The target was a DUF3630 family protein from Aeromonas, or possibly one domain of it. The binder, a 125-residue nanobody, was modelled against a site made up of a helix, a neighbouring loop and nearby strands. All structures here were predicted, and every change in binding was calculated from them rather than measured.

Target sequence: MDEASGTLLLAHHNLDWDNFPALAAGLLDEWELELLLQDSGADRHSWQLGFEGTRIWLHFEHYSGCWLSADDEEGRATLRWLSQRYKD

Starting nanobody, numbered sequentially along the chain: EVQLVESGGGLVQPGGSLRLSCAASGVTSTNTIMGWFRQAPGKGREFVATHRRNDDYERTNYADSVKGRFTISRDNAGNSVYLQMNSLRAEDTAVYYCLFLYYPSPDSTRLKIYWGQGTQVTVSS

Modelled complex:
Amino acid sequence: MDEASGTLLLAHHNLDWDNFPALAAGLLDEWELELLLQDSGADRHSWQLGFEGTRIWLHFEHYSGCWLSADDEEGRATLRWLSQRYKD
Amino acid sequence: EVQLVESGGGLVQPGGSLRLSCAASGVTSTNTIMGWFRQAPGKGREFVATHRRNDDYERTNYADSVKGRFTISRDNAGNSVYLQMNSLRAEDTAVYYCLFLYYPSPDSTRLKIYWGQGTQVTVSS
Repeated sequence: MDEASGTLLLAHHNLDWDNFPALAAGLLDEWELELLLQDSGADRHSWQLGFEGTRIWLHFEHYSGCWLSADDEEGRATLRWLSQRYKD
Repeated sequence: EVQLVESGGGLVQPGGSLRLSCAASGVTSTNTIMGWFRQAPGKGREFVATHRRNDDYERTNYADSVKGRFTISRDNAGNSVYLQMNSLRAEDTAVYYCLFLYYPSPDSTRLKIYWGQGTQVTVSS
């Protein structure tokens, strides 16, 4: 996790715009996240996720890859906890 | 409202074949993704294959570990998805879960996600 920016990079082999929704659904199930809102453009996805009352974002962009982010400190603490629990 | 019915699992020898089926009911969208994940004991759910379809577009995706051995297909009505599994190996042993993603309308911000109850596939000599 990048503490300065409050982002958590996700590495997925062969991830692209078309397969992102299915792989994201798998992530939500494994990490016990709830899908709150979804917005997709021609080359991007932005999903707002819920975890125990906090809100975080899941992003995809073709050249930037896939990452989680948070708008506030509670969300950043949630990402830190998820990273430690699921990414070692 | 949406219901998923999985079938086709079982016990098979290495090198054998199985065909999984998943039927969805209670949905009328033309923009859907159906597919399969699997979960071996002590592990998280692993992506296997998906079939994405909308009005003018279809695309399949496979995990590298199953390419060339597994084939995903969908009936013409789009309510059922199938996974033909050939050349099965012991490492394919898992509970296989049907995944259904559904967009209620073109401008909806609510993607619907449904998982099946799972069907056991056991590959053992």

In the starting model, the target's helix presented Pro21, Ala22, Ala25 and Gly26 to a group of nonpolar nanobody residues, including Ile33, Phe37, Leu99, Leu101, Ile113 and Trp115. The target's loop offered the acidic Asp16 and Asp18, while its strands carried Leu35, Leu37, Gln38 and Trp47. Each trial made replacements in the nanobody and was compared with the reference, the best design up to that point.

The first trial, L101R, was predicted to be strongly deleterious. Leu101 in CDR3 had rested on the target's Pro21 and Ala22, and with arginine there the nanobody had no reliable pose. These small nonpolar residues offer nothing to balance a charge, which probably made arginine costly to bury.

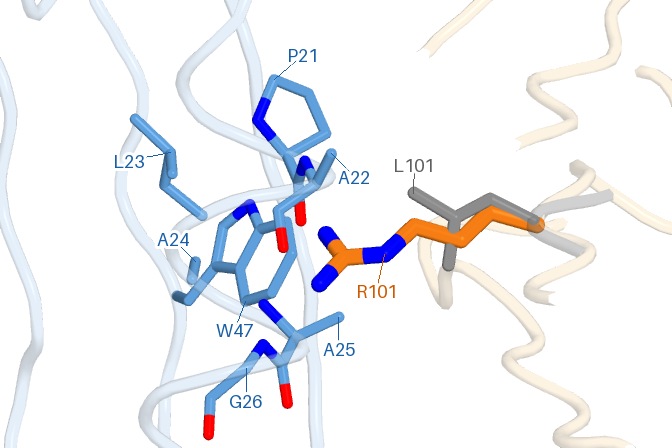
L101R overlaid on the reference pose near Pro21, Ala22 and Ala25, with the old side chain gray, the new one orange and target residues blue. Only one of the repeated predictions is pictured each time, with dashes for its possible hydrogen bonds; the text follows the consensus of the predictions, so the two can differ.

Next came L111I with I113Q, also in CDR3, for a strongly deleterious prediction. Leu111 had lain against the target's Trp47 and Ile113 against Ala25, but the variant could not be placed with confidence. A polar amide may have suited the methyl group of Ala25 poorly, although the paired trial could not separate that from the altered branching at 111.

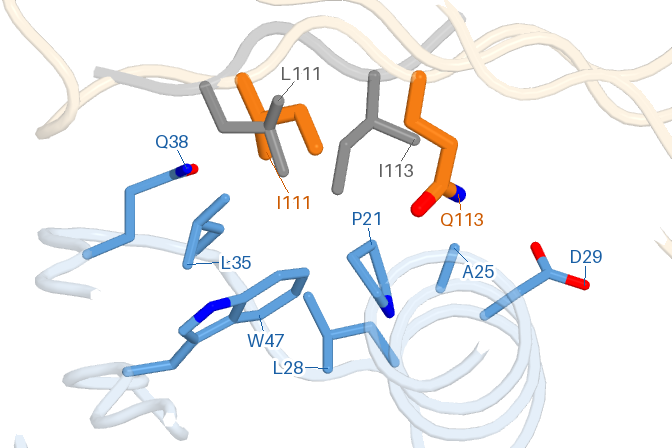
L111I and I113Q beside the target's Ala25, Leu35, Gln38 and Trp47.

I33M, in CDR1, was predicted to be deleterious. Ile33 had packed against the ring of the target's Pro21, whereas the methionine variant's position was uncertain. Both side chains are hydrophobic, so the compact, branched shape of isoleucine may have fitted better than a longer, flexible chain.

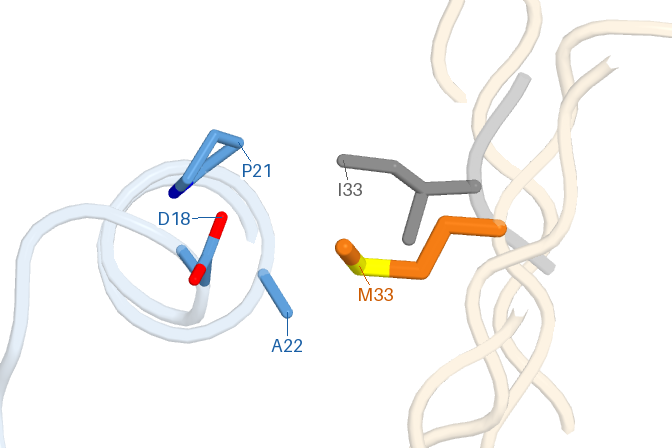
I33M near the target's Asp18, Pro21 and Ala22.

The prediction for Y57W plus L111F was strongly deleterious. Tyr57 in CDR2 had touched and hydrogen-bonded to the target's Asp18, and Leu111 had met Trp47. Tryptophan lacks tyrosine's hydroxyl, and both replacements added bulk, but no dependable complex emerged to show which mattered.

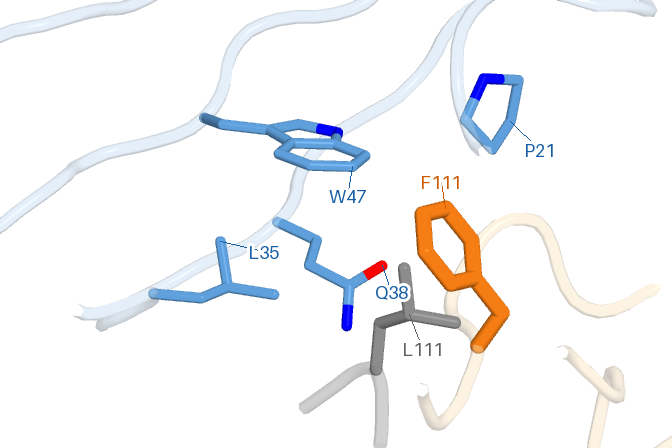
L111F with the target's Pro21, Leu35, Gln38 and Trp47.

Combining L99I and L101V was predicted to be deleterious. The two CDR3 leucines had covered Pro21, Ala22 and Ala25 on the target's helix, and the variant lacked a trustworthy pose. Both new residues branch closer to the backbone, and valine is also shorter, so the pair may have lost some reach toward the helix.

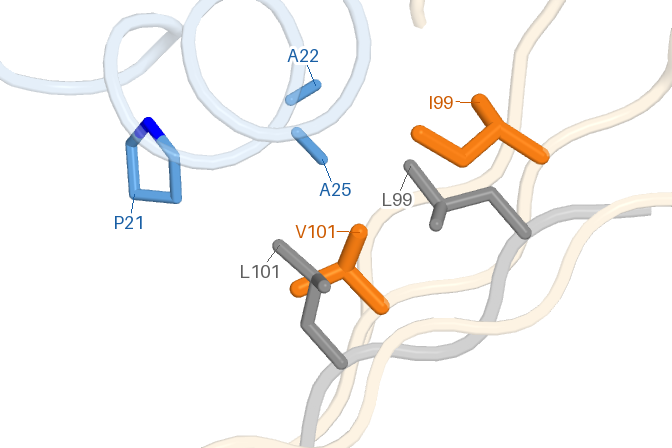
L99I and L101V facing the target's Pro21, Ala22 and Ala25.

I113Y came out neutral in the prediction and was not kept. Tyrosine packed on the target's Ala25 just as isoleucine had. The position apparently had room for a ring, which still offered the alanine a nonpolar face, but the extra size brought no evident gain.

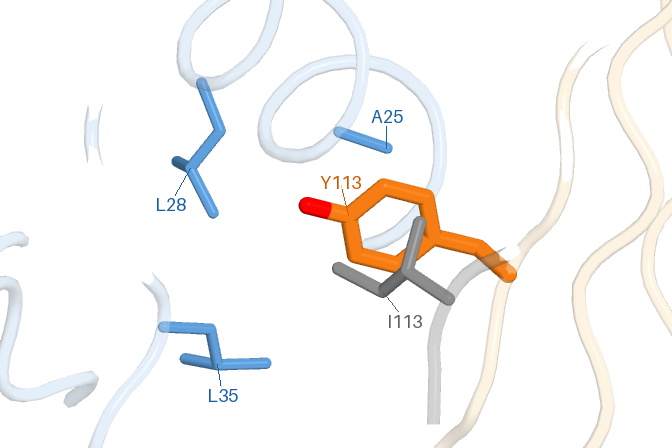
I113Y alongside the target's Ala25, Leu28 and Leu35.

Y57H together with T109N was predicted to be neutral, leaving the reference unchanged. Histidine gave up Tyr57's hydrogen bond and packing with the target's Asp18. Meanwhile, CDR3 position 109 went from grazing Gln38 to forming a backbone hydrogen bond with it. The loss and gain may have cancelled, or neither may have counted for much.

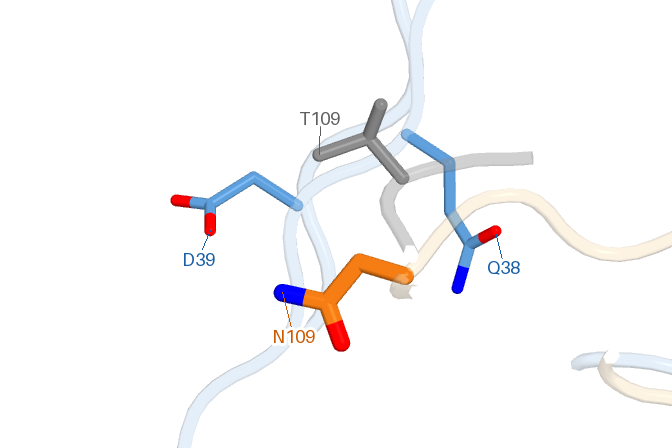
T109N near the target's Gln38 and Asp39, with the earlier binder overlaid on the variant's pose.

For T50A with L111R, the computed effect was strongly deleterious. Thr50 in CDR2 had contacted the target's Ala22 and Leu111 had contacted Trp47, while the variant found no convincing placement. Alanine trimmed one contact surface and arginine brought a long, charged chain to the other, and either could have been responsible.

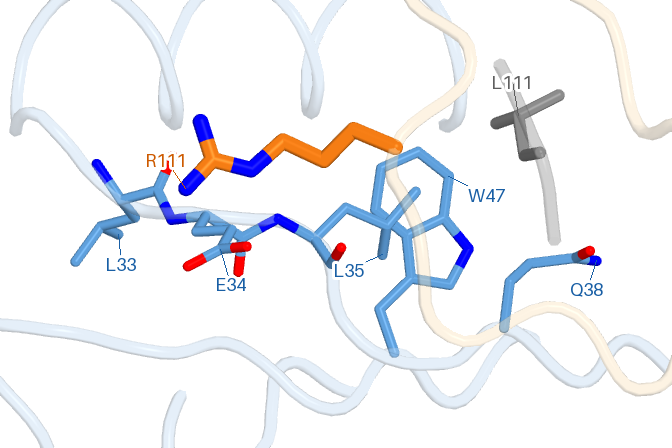
L111R overlaid on the reference pose near the target's Leu35, Gln38 and Trp47.

L101F was predicted to be strongly deleterious. Leucine's packing on the target's Pro21 and Ala22 gave way to an uncertain pose, even though the side chain remained hydrophobic. Taken with the arginine result, this suggested a tight space against the helix, with little room for anything larger than leucine.

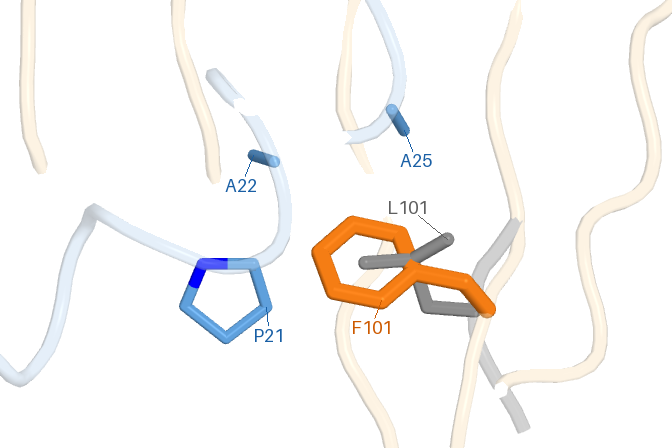
L101F overlaid on the reference pose by the target's Pro21, Ala22 and Ala25.

R110L was predicted to be beneficial, and the variant became the reference. Arg110 in CDR3 had made no lasting contact with the target, but leucine settled against its Leu35 and Leu37. The gain plausibly came from covering a hydrophobic strand surface that the charged side chain had left unused.

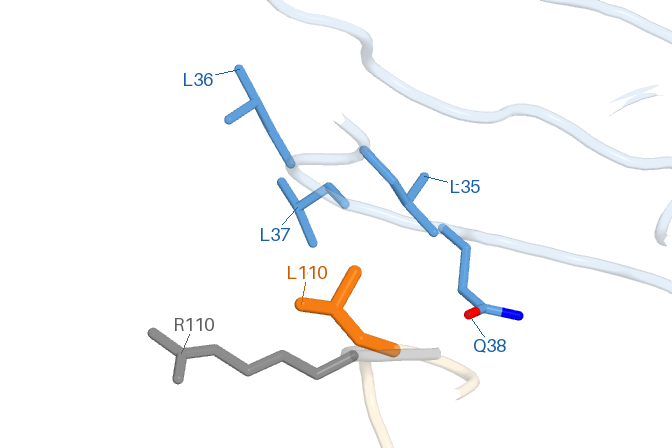
R110L next to the target's Leu35, Leu36, Leu37 and Gln38.

On this background, Y103F gave a deleterious prediction. Tyr103 in CDR3 had only brushed the target's Pro21 and Gln38, and phenylalanine kept just the light touch on Gln38. The replacement removed only a hydroxyl, and such marginal contacts did not clearly explain the result.

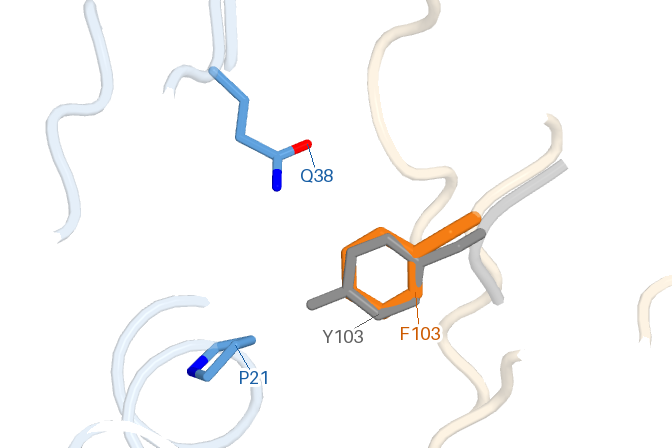
Y103F with the target's Pro21 and Gln38.

Tried alone, L111F was predicted to be strongly deleterious. In the current reference, Leu111 packed on the target's Gln38 and Trp47 and made a backbone hydrogen bond to Gln38, whereas the phenylalanine variant had no secure pose. The ring was probably too bulky for this spot, and it could have been enough to account for the earlier result with Y57W.

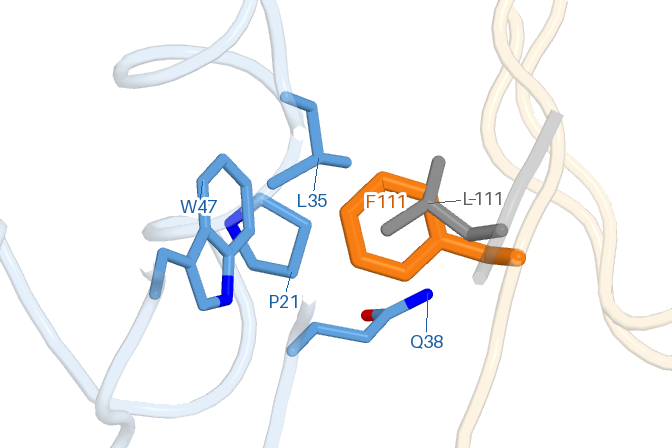
L111F among the target's Pro21, Leu35, Gln38 and Trp47.

The pairing of D56Y and L101I was predicted to be beneficial, and both were carried forward. Position 56 in CDR2 had no steady target contact as either aspartate or tyrosine, and Ile101 met Pro21 and Ala22 as leucine had. The contacts therefore left the gain unexplained. Isoleucine may have fitted the helix more snugly, or removing a negative charge may have helped in approaching an acidic target, but neither replacement was tested alone.

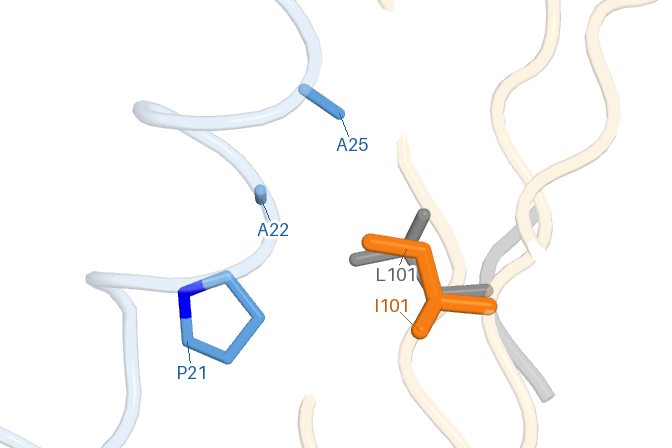
L101I opposite the target's Pro21, Ala22 and Ala25.

I33K with L99D had a strongly deleterious predicted effect. Ile33 had covered the target's Pro21 and Leu99 its Ala22 and Ala25, and the variant's placement was unreliable. Both replacements put charges against the nonpolar helix face, where they would probably have had to shed water without a target partner to compensate.

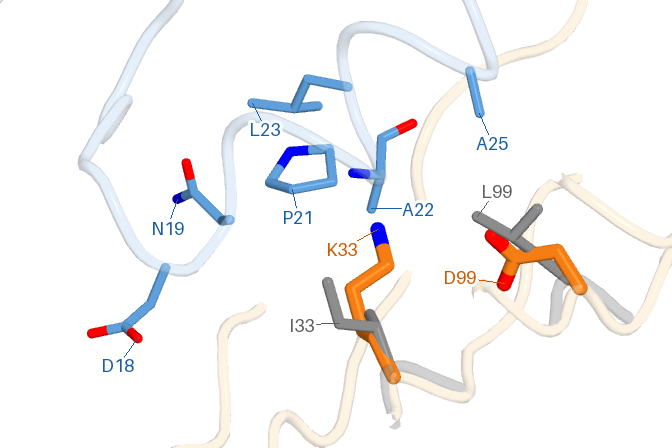
I33K and L99D overlaid on the reference pose near the target's Pro21, Ala22 and Ala25.

The CDR2 pair T50W and R52M was predicted to be strongly deleterious. In this reference, Thr50 lightly touched the target's Asn19 and Ala22, while Arg52 formed a salt bridge with Asp18 and a hydrogen bond to its backbone. The variant yielded no credible pose. Tryptophan may have crowded the helix, and methionine could not supply arginine's polar bonds, but their shares of the effect were unknown.

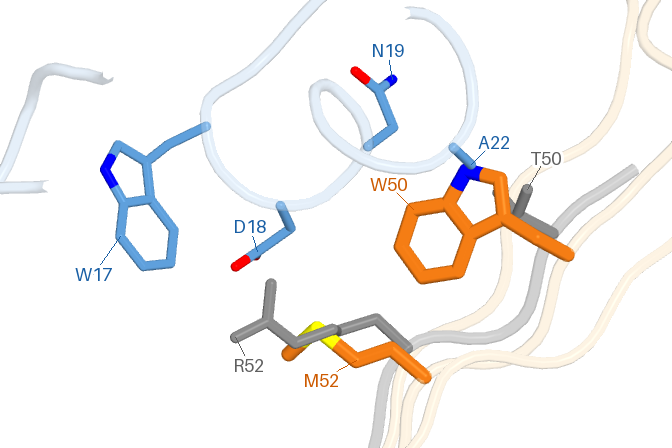
T50W and R52M near the target's Trp17, Asp18, Asn19 and Ala22.

R52Y combined with L111I was neutral by prediction, so the reference stood. Tyr52 still packed on the target's Asp18 but lost the salt bridge and hydrogen bond. Ile111 retained the packing on Gln38 and Trp47 and added a backbone hydrogen bond to Gln38. Arginine at 52 thus seemed dispensable, at least in this combination. In hindsight, this cast more suspicion on T50W and I113Q in the earlier pairs, though it isolated neither.

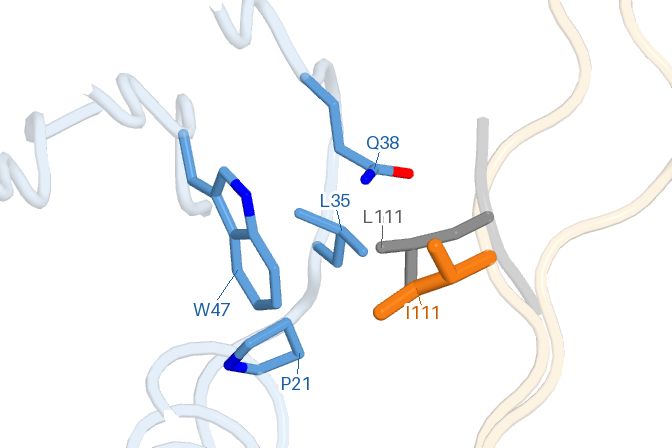
L111I close to the target's Pro21, Leu35, Gln38 and Trp47.

Y103F with L111P was predicted to be beneficial and became the reference. Phe103 now packed on the target's Pro21, and Pro111 reached Leu35 as well as Gln38 and Trp47. Elsewhere, the nanobody's Asn61 gained a hydrogen bond to Asp16, and its Arg45 stopped packing on Asp29 but kept their salt bridge. Proline restricts the backbone and may have held CDR3 in a shape that suited both new residues. Y103F alone had been deleterious in an earlier reference, so its effect may have depended on its neighbours, or proline may have outweighed it.

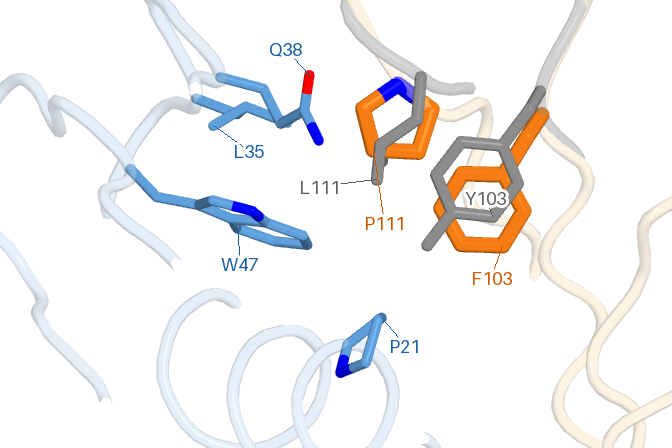
Y103F and L111P with the target's Pro21, Leu35, Gln38 and Trp47.

That variant was the best design overall, carrying D56Y, L101I, Y103F, R110L and L111P. It was predicted to be a large improvement on the start, although its modelled interface was only moderately confident.

Final sequence: EVQLVESGGGLVQPGGSLRLSCAASGVTSTNTIMGWFRQAPGKGREFVATHRRNDYYERTNYADSVKGRFTISRDNAGNSVYLQMNSLRAEDTAVYYCLFIYFPSPDSTLPKIYWGQGTQVTVSS

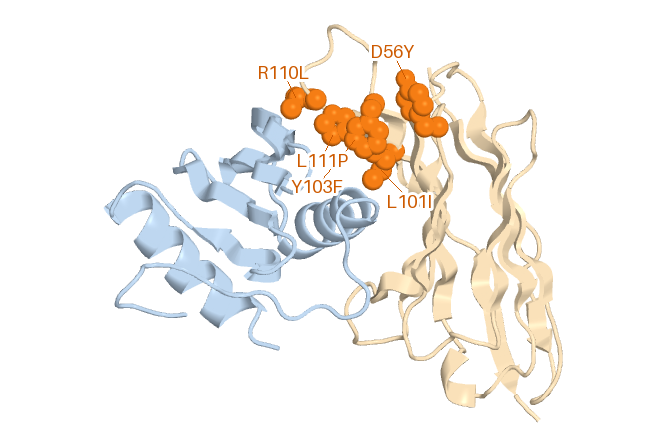
The whole final complex, with the target pale blue, the nanobody pale orange and the side chains that differ from the start shown as orange spheres.

The predictions favored closely fitted nonpolar side chains over the target's helix at Pro21, Ala22, Ala25 and Gly26. The nanobody supplied Ile33, Leu99 and Ile101 here, supported by Phe37, Phe103, Ile113 and Trp115. Position 101 suited a leucine-sized aliphatic residue, whereas 113 also accepted tyrosine. On the strands, the predictions favored leucine at binder position 110, lying along Leu35, Leu36 and Leu37, and a compact residue such as proline at 111, against Gln38 and Trp47.

The target's acidic residues were met by polar partners: Arg52, Tyr57, Arg59 and Asn61 around Asp16 and Asp18, and Arg45 at Asp29. The bonds from 52 and 57 could each be lost in a neutral pair, and the others were never tested. The predictions argued most clearly against phenylalanine at 101 or 111, methionine at 33, and charged side chains facing the nonpolar part of the helix.